The target is a phosphoribosyltransferase domain-containing protein from Sphingobium.

Target sequence: MTGFGIGLGSNVTARPETPLMLAARLMLRAIRAAGYEEGATIVPVPSGTHTRPGSDFVGGRIARVIEIRDPNFASAPLLHFARSVPRTAAGRRRTETALRVNLRASAMIPSKRRVILLDDVMTTGAHLRAAAGFLAERGIRVDDAFVVARQAVNCPENMFNVPVLDL

Starting minibinder sequence: MELEFPARDEDGRPVEVELDVGGIEQPKIFRDPDDPFRVVNILSEDDNSDSDPAERERTRQAIDLFLRSLRRER

In silico complex, binder last:
């Protein structure tokens, strides 16, 4: 079995880590730096095909590793979709609304601690807004969402401004 | 703390992913004024217009490879 190594910064040899271990480590660092050093409940956003409570999905894996590394954080992978999410969605707001009405919670989401959202990739931000809206309808406020990466879909060097937040 | 198997390429072969991206020390924060929350992005390519275009492309490719590896890992 081949080991996995990732270098960070110029010419520093990283220790062997899988992509999951690295993503969780960097995410935890960012979460703590954003003011959550005392912990939080992490609600990962379900993948579009995550339709059964307890089934595996990438956000849940990241949240679980974070919880293992720092028990001040609780992984709450309690959201799923009632039906698989179609690949083709029109319009930012229509997609968000459709996703939100499709969300389900398999148990009451603990909110004694602050709640944060987590996802691996953000494109339009519709999934994050849908999850945040779903939680807001249940009295749960989210101030921060953490993503591993944002997929660049625009021309950043174009005269049109790209740094506008996408959810 | 046991990890899943290492990342795999498009053919299913194990790979060693090397990620060397600018900006990783300070995650980029995004806030749509209409939303009640910030988005904190961990890995981002450098948006500096003075950056070497070839270097920006390599960073984008490294991030893309990392994301694909992450999604395949079980």
């Amino acid at each position: 079995m081949t080991g996995f190594g990732i270098g960070l910064g110029s010419n520093v040899t990283a220790r062997p880590e899988t992509p999951l271990m690295l993503a969780a480590r960097l995410m935890l660092r960012a979460i703590r730096a954003a003011g959550y050093e005392e912990g939080a409940t992490i609600v990962p956003v379900p993948s579009g095909t995550h339709t059964r409570p307890g089934s595996d999905f990438v956000g849940g894996r990241i949240a679980r590793v974070i919880e293992i590394r720092d028990p001040n954080f609780a992984s709450a992978p309690l959201l799923h979709f009632a039906r698989s999410v179609p690949r083709t969605a029109a319009g930012r707001r229509r997609t968000e609304t459709a996703l939100r009405v499709n969300l389900r919670a398999s148990a009451m989401i603990p909110s004694k601690r602050r709640v944060i959202l987590l996802d691996d990739v953000m494109t339009t931000g519709a999934h994050l807004r849908a999850a945040a809206g779903f939680l807001a309808e249940r009295g749960i406020r989210v101030d921060d969402a953490f993503v591993v990466a944002r997929q660049a879909v625009n021309c950043p060097e174009n005269m049109f401004n790209v740094p506008v937040l996408d959810l | 703390m046991e990890l899943e198997f290492p990342a795999r390429d498009e053919d299913g072969r194990p790979v060693e992913v090397e990620l060397d991206v600018g900006g990783i020390e300070q995650p980029k924060i995004f806030r749509d004024p209409d939303d009640p929350f910030r988005v904190v992005n961990i890995l981002s390519e450098d948006d500096n217009s003075d950056s070497d275009p070839a270097e920006r492309e390599r960073t984008r490719q490294a991030i893309d490879l990392f994301l694909r590896s992450l999604r395949r890992e079980r």

All structures and outcomes here are computed predictions, and none has been tested experimentally.

## Candidate 1: E4Y, S69A

E4Y and S69A make the starting design a better predicted binder, and the result becomes the baseline. Position 4, on the binder's first strand, has no stable target contact before or after, and A69 on its helix rests against target P19 as serine did. The pose shifts and binder L3 reaches target L22, but neither mutation can be credited alone.

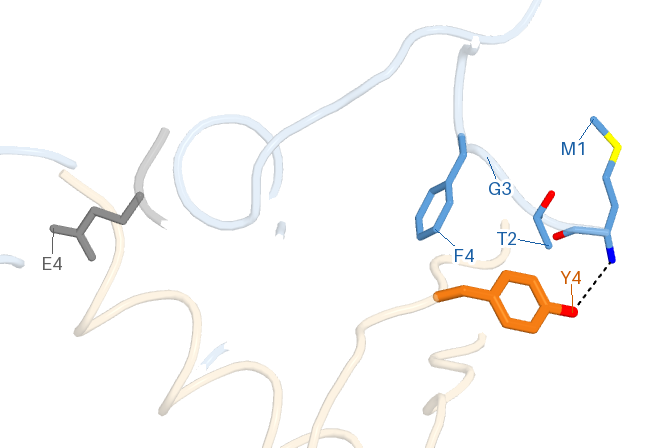
E4Y near target M1, T2, G3 and F4, with the old binder overlaid on the new pose, the old side chain gray, the new one orange and target residues blue. Here and below, any dashes link polar atoms that lie close in one sampled model; the discussion ignores those that don't recur across predictions.

## Candidate 2: F30K, I63W

With F30K and I63W, predicted binding is reduced. On the binder's third strand, F30 lies against target R150, and lysine puts a positive charge beside that arginine, a plausible penalty. In the helix, I63 grazes target A149, whereas tryptophan finds no lasting partner.

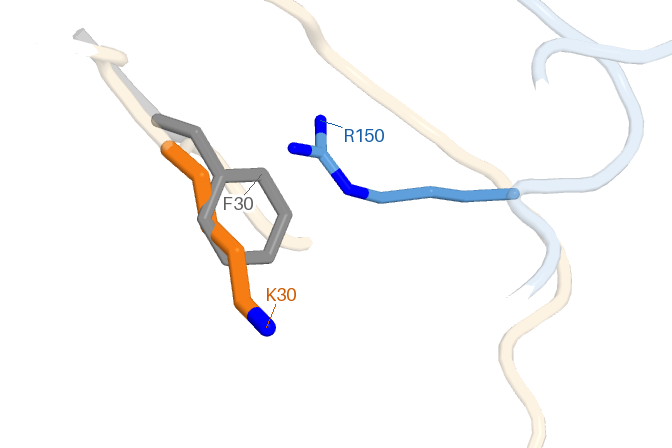
F30K beside target R150.

## Candidate 3: E2R, E16M, R38A, E73V

E2R, E16M, R38A and E73V are together strongly disfavored by the calculation. No reliable pose emerges, so only the old contacts offer clues. Binder E2 and E16 have none that persist, but R38 on the fourth strand forms a salt bridge with target D144, and E73, just past the helix, hydrogen-bonds to target T18 and the L20 backbone. Removing these polar anchors is the likely cost.

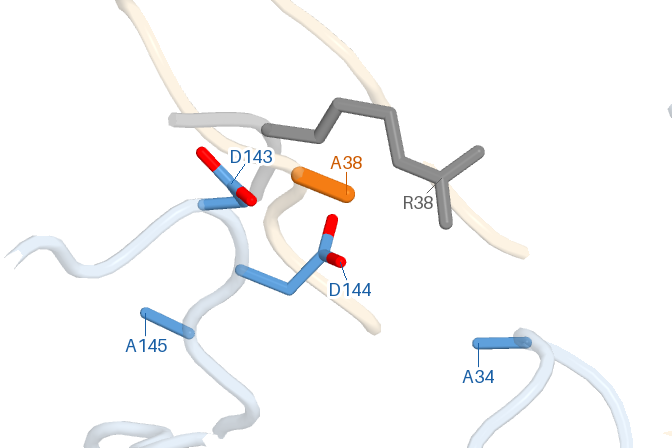
R38A with target A34, D143, D144 and A145.

## Candidate 4: F5I, R38H

F5I and R38H give a much poorer predicted binder. Histidine keeps the backbone hydrogen bonds to target D143 and A145, but the salt bridge to target D144 becomes a hydrogen bond, suggesting that positive charge matters here. First-strand I5 also loses a faint contact with target P19, which may contribute.

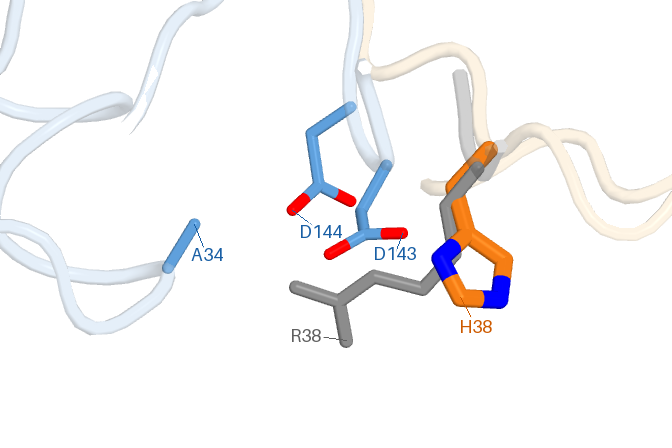
R38H with target A34, D143 and D144.

## Candidate 5: L67H, R71M

The candidate carrying L67H and R71M is predicted to bind more weakly. In the binder's helix, L67 covers nonpolar target V121, V148 and A149. Histidine keeps only V121 of these and hydrogen-bonds to target D120, while M71 trades a salt bridge to that aspartate for contact with target V58. Either lost hydrophobic cover or lost charge pairing could be responsible.

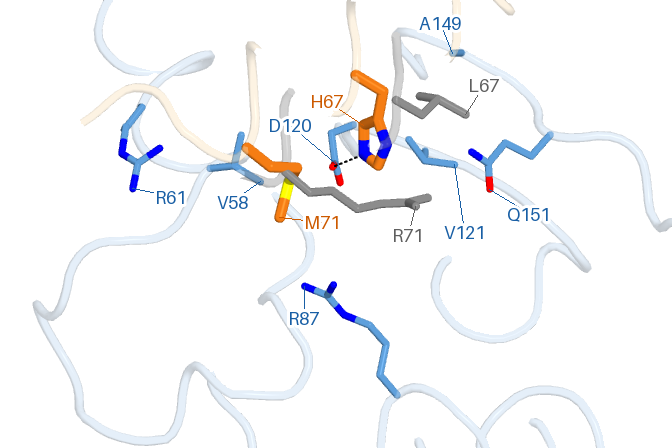
L67H and R71M among target V58, D120, V121 and A149.

## Candidate 6: F30R, F66Y, L67R, E73D

Predicted binding is sharply reduced by F30R, F66Y, L67R and E73D. Repulsion is a likely cause, since binder R30 sits near target R150 and binder R67 near target R87. In the helix, Y66 gains hydrogen bonds to the target backbone but gives up packing against target L22 and A23. Binder D73 preserves glutamate's hydrogen bonds.

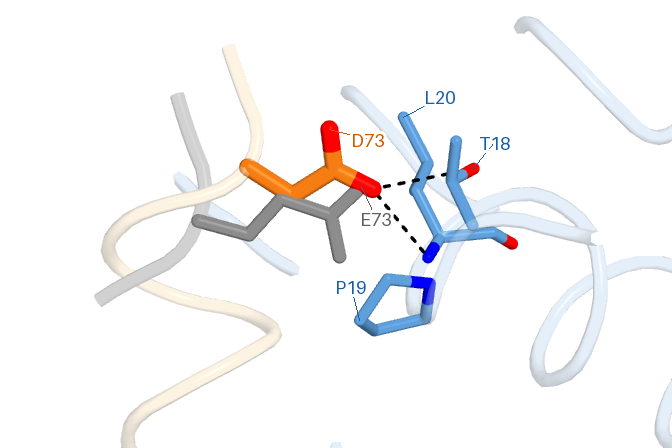
E73D beside target T18, P19 and L20.

## Candidate 7: L3Y, L67F

L3Y with L67F is a poorer predicted binder. Both rings keep leucine's partners, with Y3 adding a hydrogen bond to target R25 and F67 touching target D120, so their own contacts do not explain the result. Binder F66 loses target V148, which may reflect crowding by its larger neighbor.

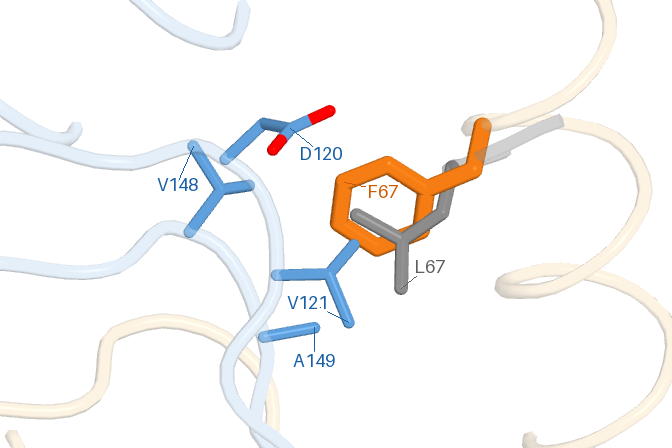
L67F with target D120, V121, V148 and A149.

## Candidate 8: F37S, R38M

The calculation disfavors F37S with R38M. From a binder loop, F37 nestles among target L128, R129, A132, D143 and A145, whereas serine only skims target V142 and D143. M38 retains the backbone pairing but cannot form a salt bridge with target D144. Both the vacated pocket and the missing charge plausibly hurt.

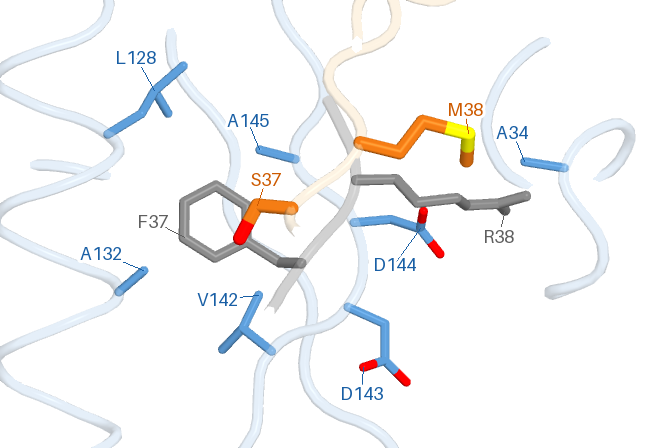
F37S and R38M near target L128, A132 and V142 through A145.

## Candidate 9: P6E, P36D, N41A, D64Q

P6E, P36D, N41A and D64Q improve predicted binding, and all enter the baseline. Unlike proline, E6 has a backbone NH, and in the shifted pose it pairs with the backbone of target E17 and touches target P16. This new attachment of the first strand may explain the gain, though it is not tested alone.

Binder D36 stays peripheral, and Q64 keeps a hydrogen bond to target Q151. On the fourth strand, A41 loses most of asparagine's contact with target V147, A149 and R150.

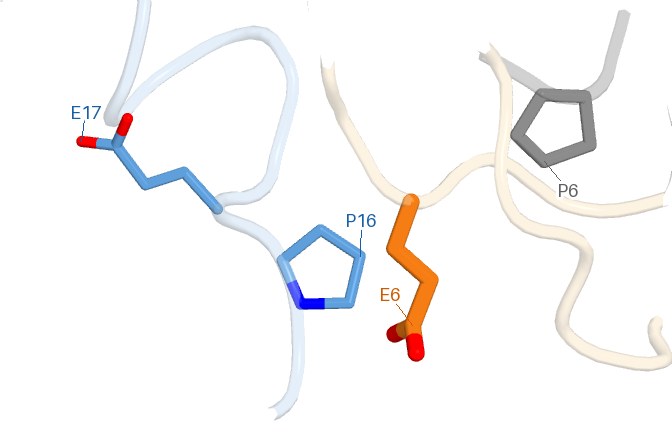
P6E beside target P16 and E17, with the old binder overlaid on the new pose.

## Candidate 10: V39A, E45D, E57N, E73D

V39A, E45D, E57N and E73D leave predicted binding about unchanged, so the baseline stands. Fourth-strand A39 keeps target M122 but loses L128 and V147, and loop residue D45 loses a backbone bond to target R150. Binder N57 has no stable contact, while D73 again retains its hydrogen bonds. The shorter side chains appear tolerated as a set.

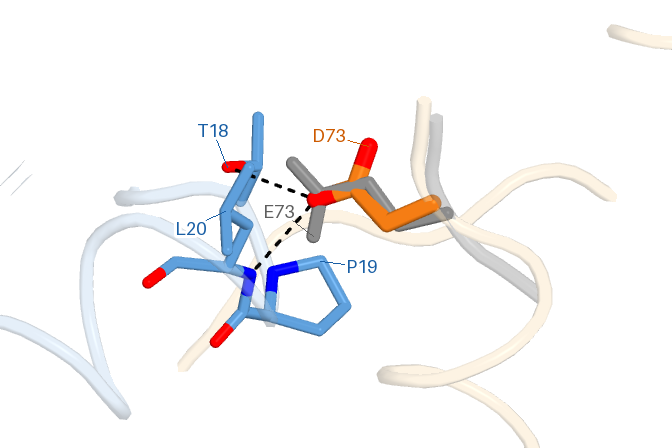
E73D with target T18, P19 and L20.

## Candidate 11: D32L, F37L

Predicted binding is essentially the same with D32L and F37L, and neither is kept. Loop residue 32 exchanges a salt bridge with target R129 for packing against target G125 and R129. L37 still reaches target L128 and A145, although not A132, so leucine seems an adequate filler in this setting.

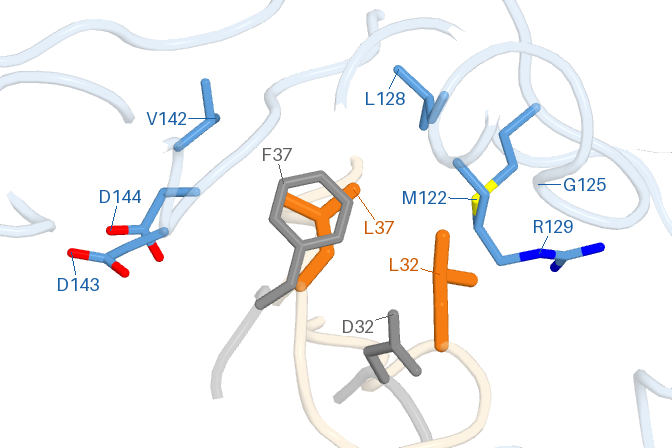
F37L and D32L near target G125, L128, R129 and V142.

## Candidate 12: I42L, Q64A

I42L and Q64A are neither favored nor disfavored by the calculation, and the baseline stays. Just past the fourth strand, L42 meets the same nonpolar target residues as isoleucine: L26, M27 and V148. In the helix, A64 drops the hydrogen bond to target Q151, which appears dispensable here.

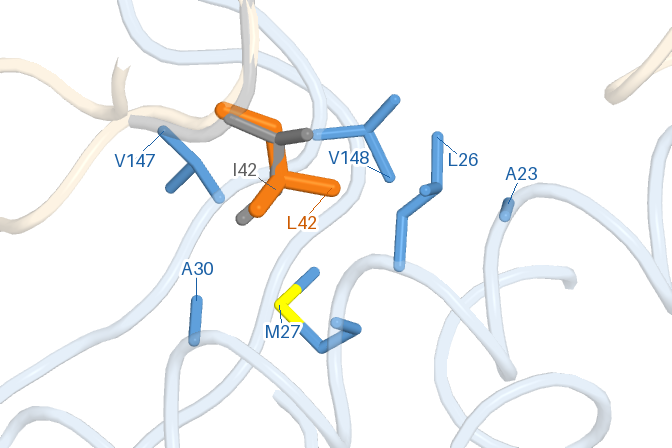
I42L among target L26, M27, V147 and V148.

## Candidate 13: A41Y, E57R

With A41Y and E57R, the design is predicted to bind more tightly and becomes the baseline. Tyrosine lies against target R150, which alanine only brushes, and an aromatic ring suits arginine's flat charged group. Helix residue R57 has no stable contact, though an indirect effect is possible. Elsewhere, binder M1 and E25 reach target L26, and E25 gains a salt bridge with target R25.

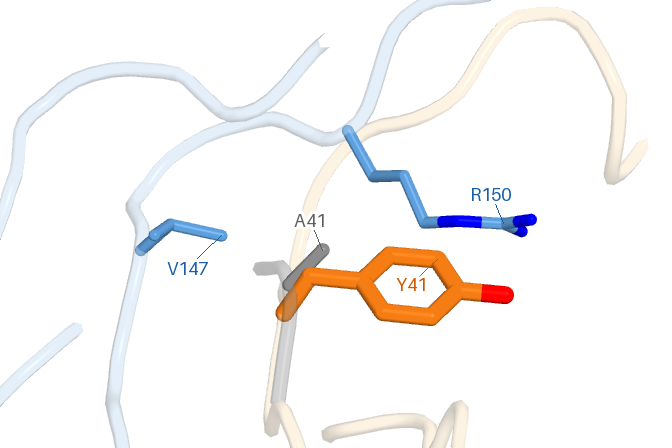
A41Y beside target V147 and R150.

## Candidate 14: D32L, Q61R

D32L and Q61R yield a far poorer predicted binder. The local changes explain little: L32 makes fuller contact with target R129, and helix residue R61 grazes target P163. The cost may lie farther away, where binder E25 loses target L26 and its salt bridges to target R25 and R29.

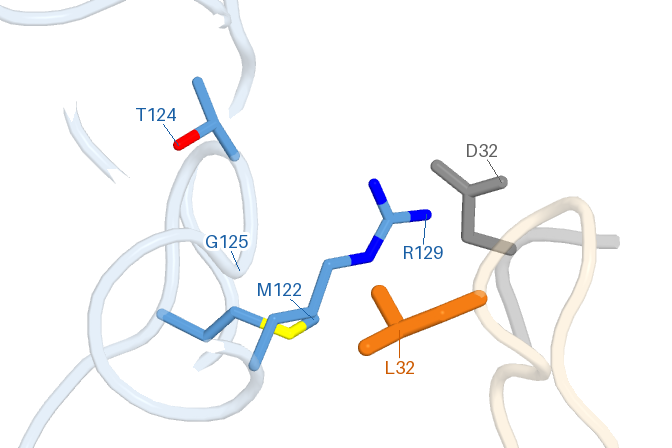
D32L near target M122, T124, G125 and R129.

## Candidate 15: E10A, Y41S

E10A and Y41S reduce predicted binding. Loop position 10 has no lasting contact in either form. S41 hydrogen-bonds to the backbone of target R150, which may not make up for the ring's packing. The pose also shifts, and binder M1 and E25 leave target L26.

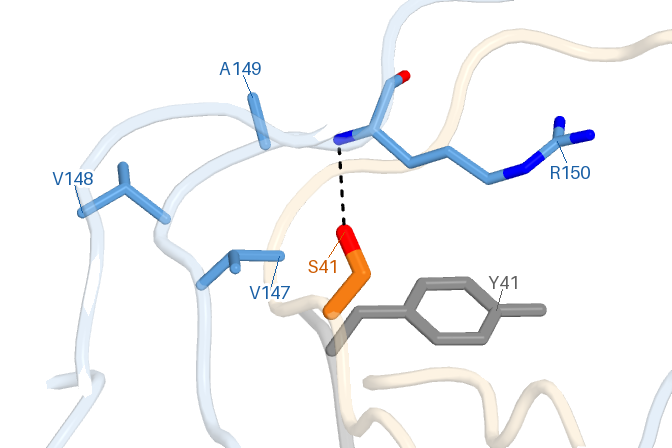
Y41S alongside target V147 through R150.

## Candidate 16: L3E, D35T, Y41R, I42T

The combination of L3E, D35T, Y41R and I42T is predicted to bind far more weakly. Binder E3 gains a salt bridge to target R25 but approaches the like-charged target E17, and T35 loses the salt bridge to target R129. R41 still contacts target R150, while the smaller, polar T42 loses target M27 and A30 despite added hydrogen bonding. Several costs probably accumulate.

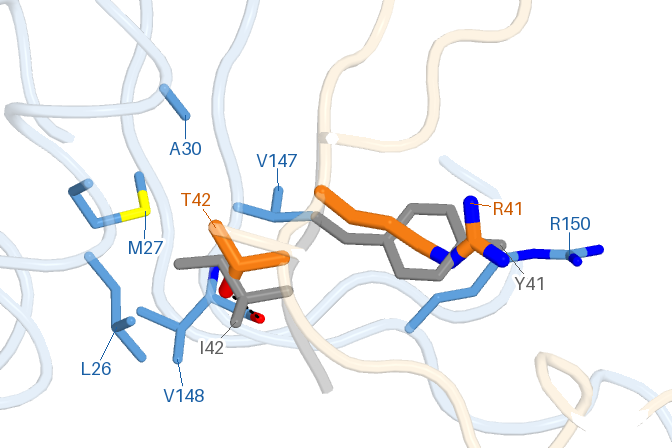
I42T and Y41R with target L26, M27, A30, V148 and R150.

## Candidate 17: E10A, F37L

The calculation strongly disfavors E10A with F37L. Position 10 again lacks a stable partner. L37 keeps target L128 and A145 but exchanges R129 and A132 for V142 and D144, and binder E25 loses its salt bridges. Since F37L is tolerated in candidate 11, its effect seems to depend on the surrounding sequence.

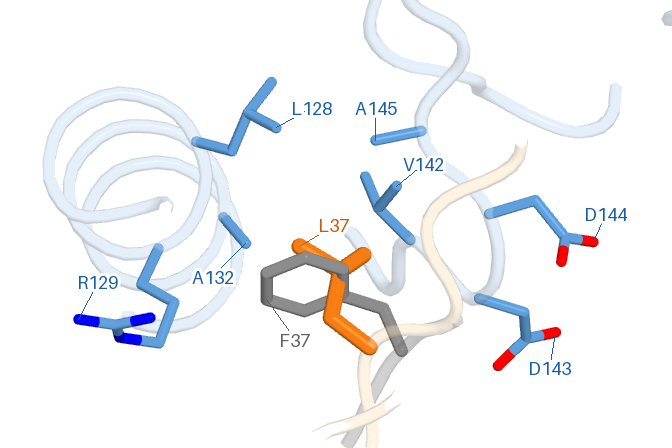
F37L among target L128, R129, A132 and V142 through A145.

## Candidate 18: D32L, I42L

Predicted binding is greatly reduced with D32L and I42L. L32 rests on target R129, and L42 keeps target L26 and M27 while packing against V148 instead of A30. These modest changes hardly explain the outcome, but binder E25 again loses its salt bridges. Each mutation appears in a neutral pair on the previous baseline, so tolerance need not transfer between designs.

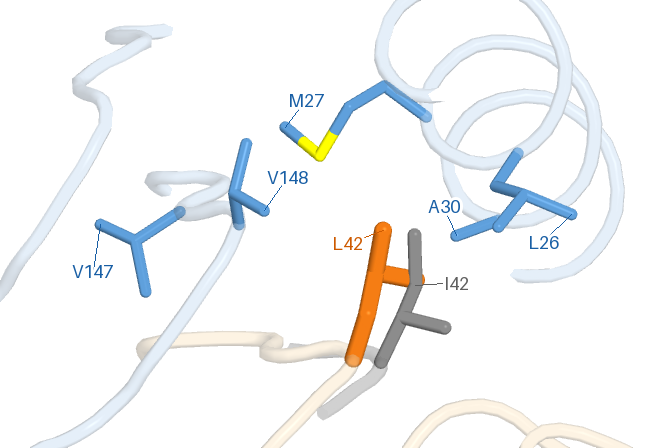
I42L with target L26, M27, A30, V147 and V148.

## What the predictions favor

Candidate 13 is the best design and a far better predicted binder than the start. It carries E4Y, P6E, P36D, N41Y, E57R, D64Q and S69A.

Final sequence: MELYFEARDEDGRPVEVELDVGGIEQPKIFRDPDDDFRVVYILSEDDNSDSDPAERRRTRQAIQLFLRALRRER

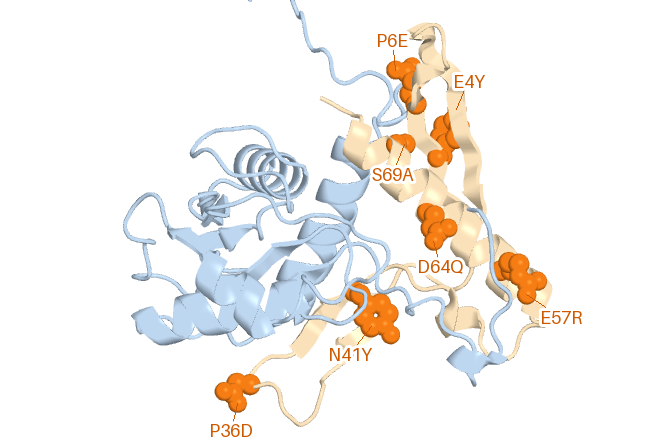
The final complex, with the target pale blue, the binder pale orange and side chains that differ from the start as orange spheres.

The predictions favor a binder whose residues 38 to 43 pair backbone to backbone with the target stretch from D143 to R150, and whose position 6 pairs with target E17. Hydrophobic side chains surround this pairing: binder F37 against target L128 and A132, binder I42 against target L26 and M27, and binder L67 against target V121 and A149. Binder F66 and L70 cover target P19 and A23, while aromatic rings at binder positions 30 and 41 meet target R150.

The favored polar contacts join binder R38 to target D144, binder E25 to target R25 and R29, binder D35 to target R129, binder R71 to target D120, and an acidic residue at binder position 73 to target T18.

Because mutations always come in groups, single-position preferences remain inferences. The predictions argue against positive charge at binder position 30, polar or bulkier residues at 67, small polar residues at 37, 41 or 42, replacing R38, and changes that pull E25 away from the target's arginines.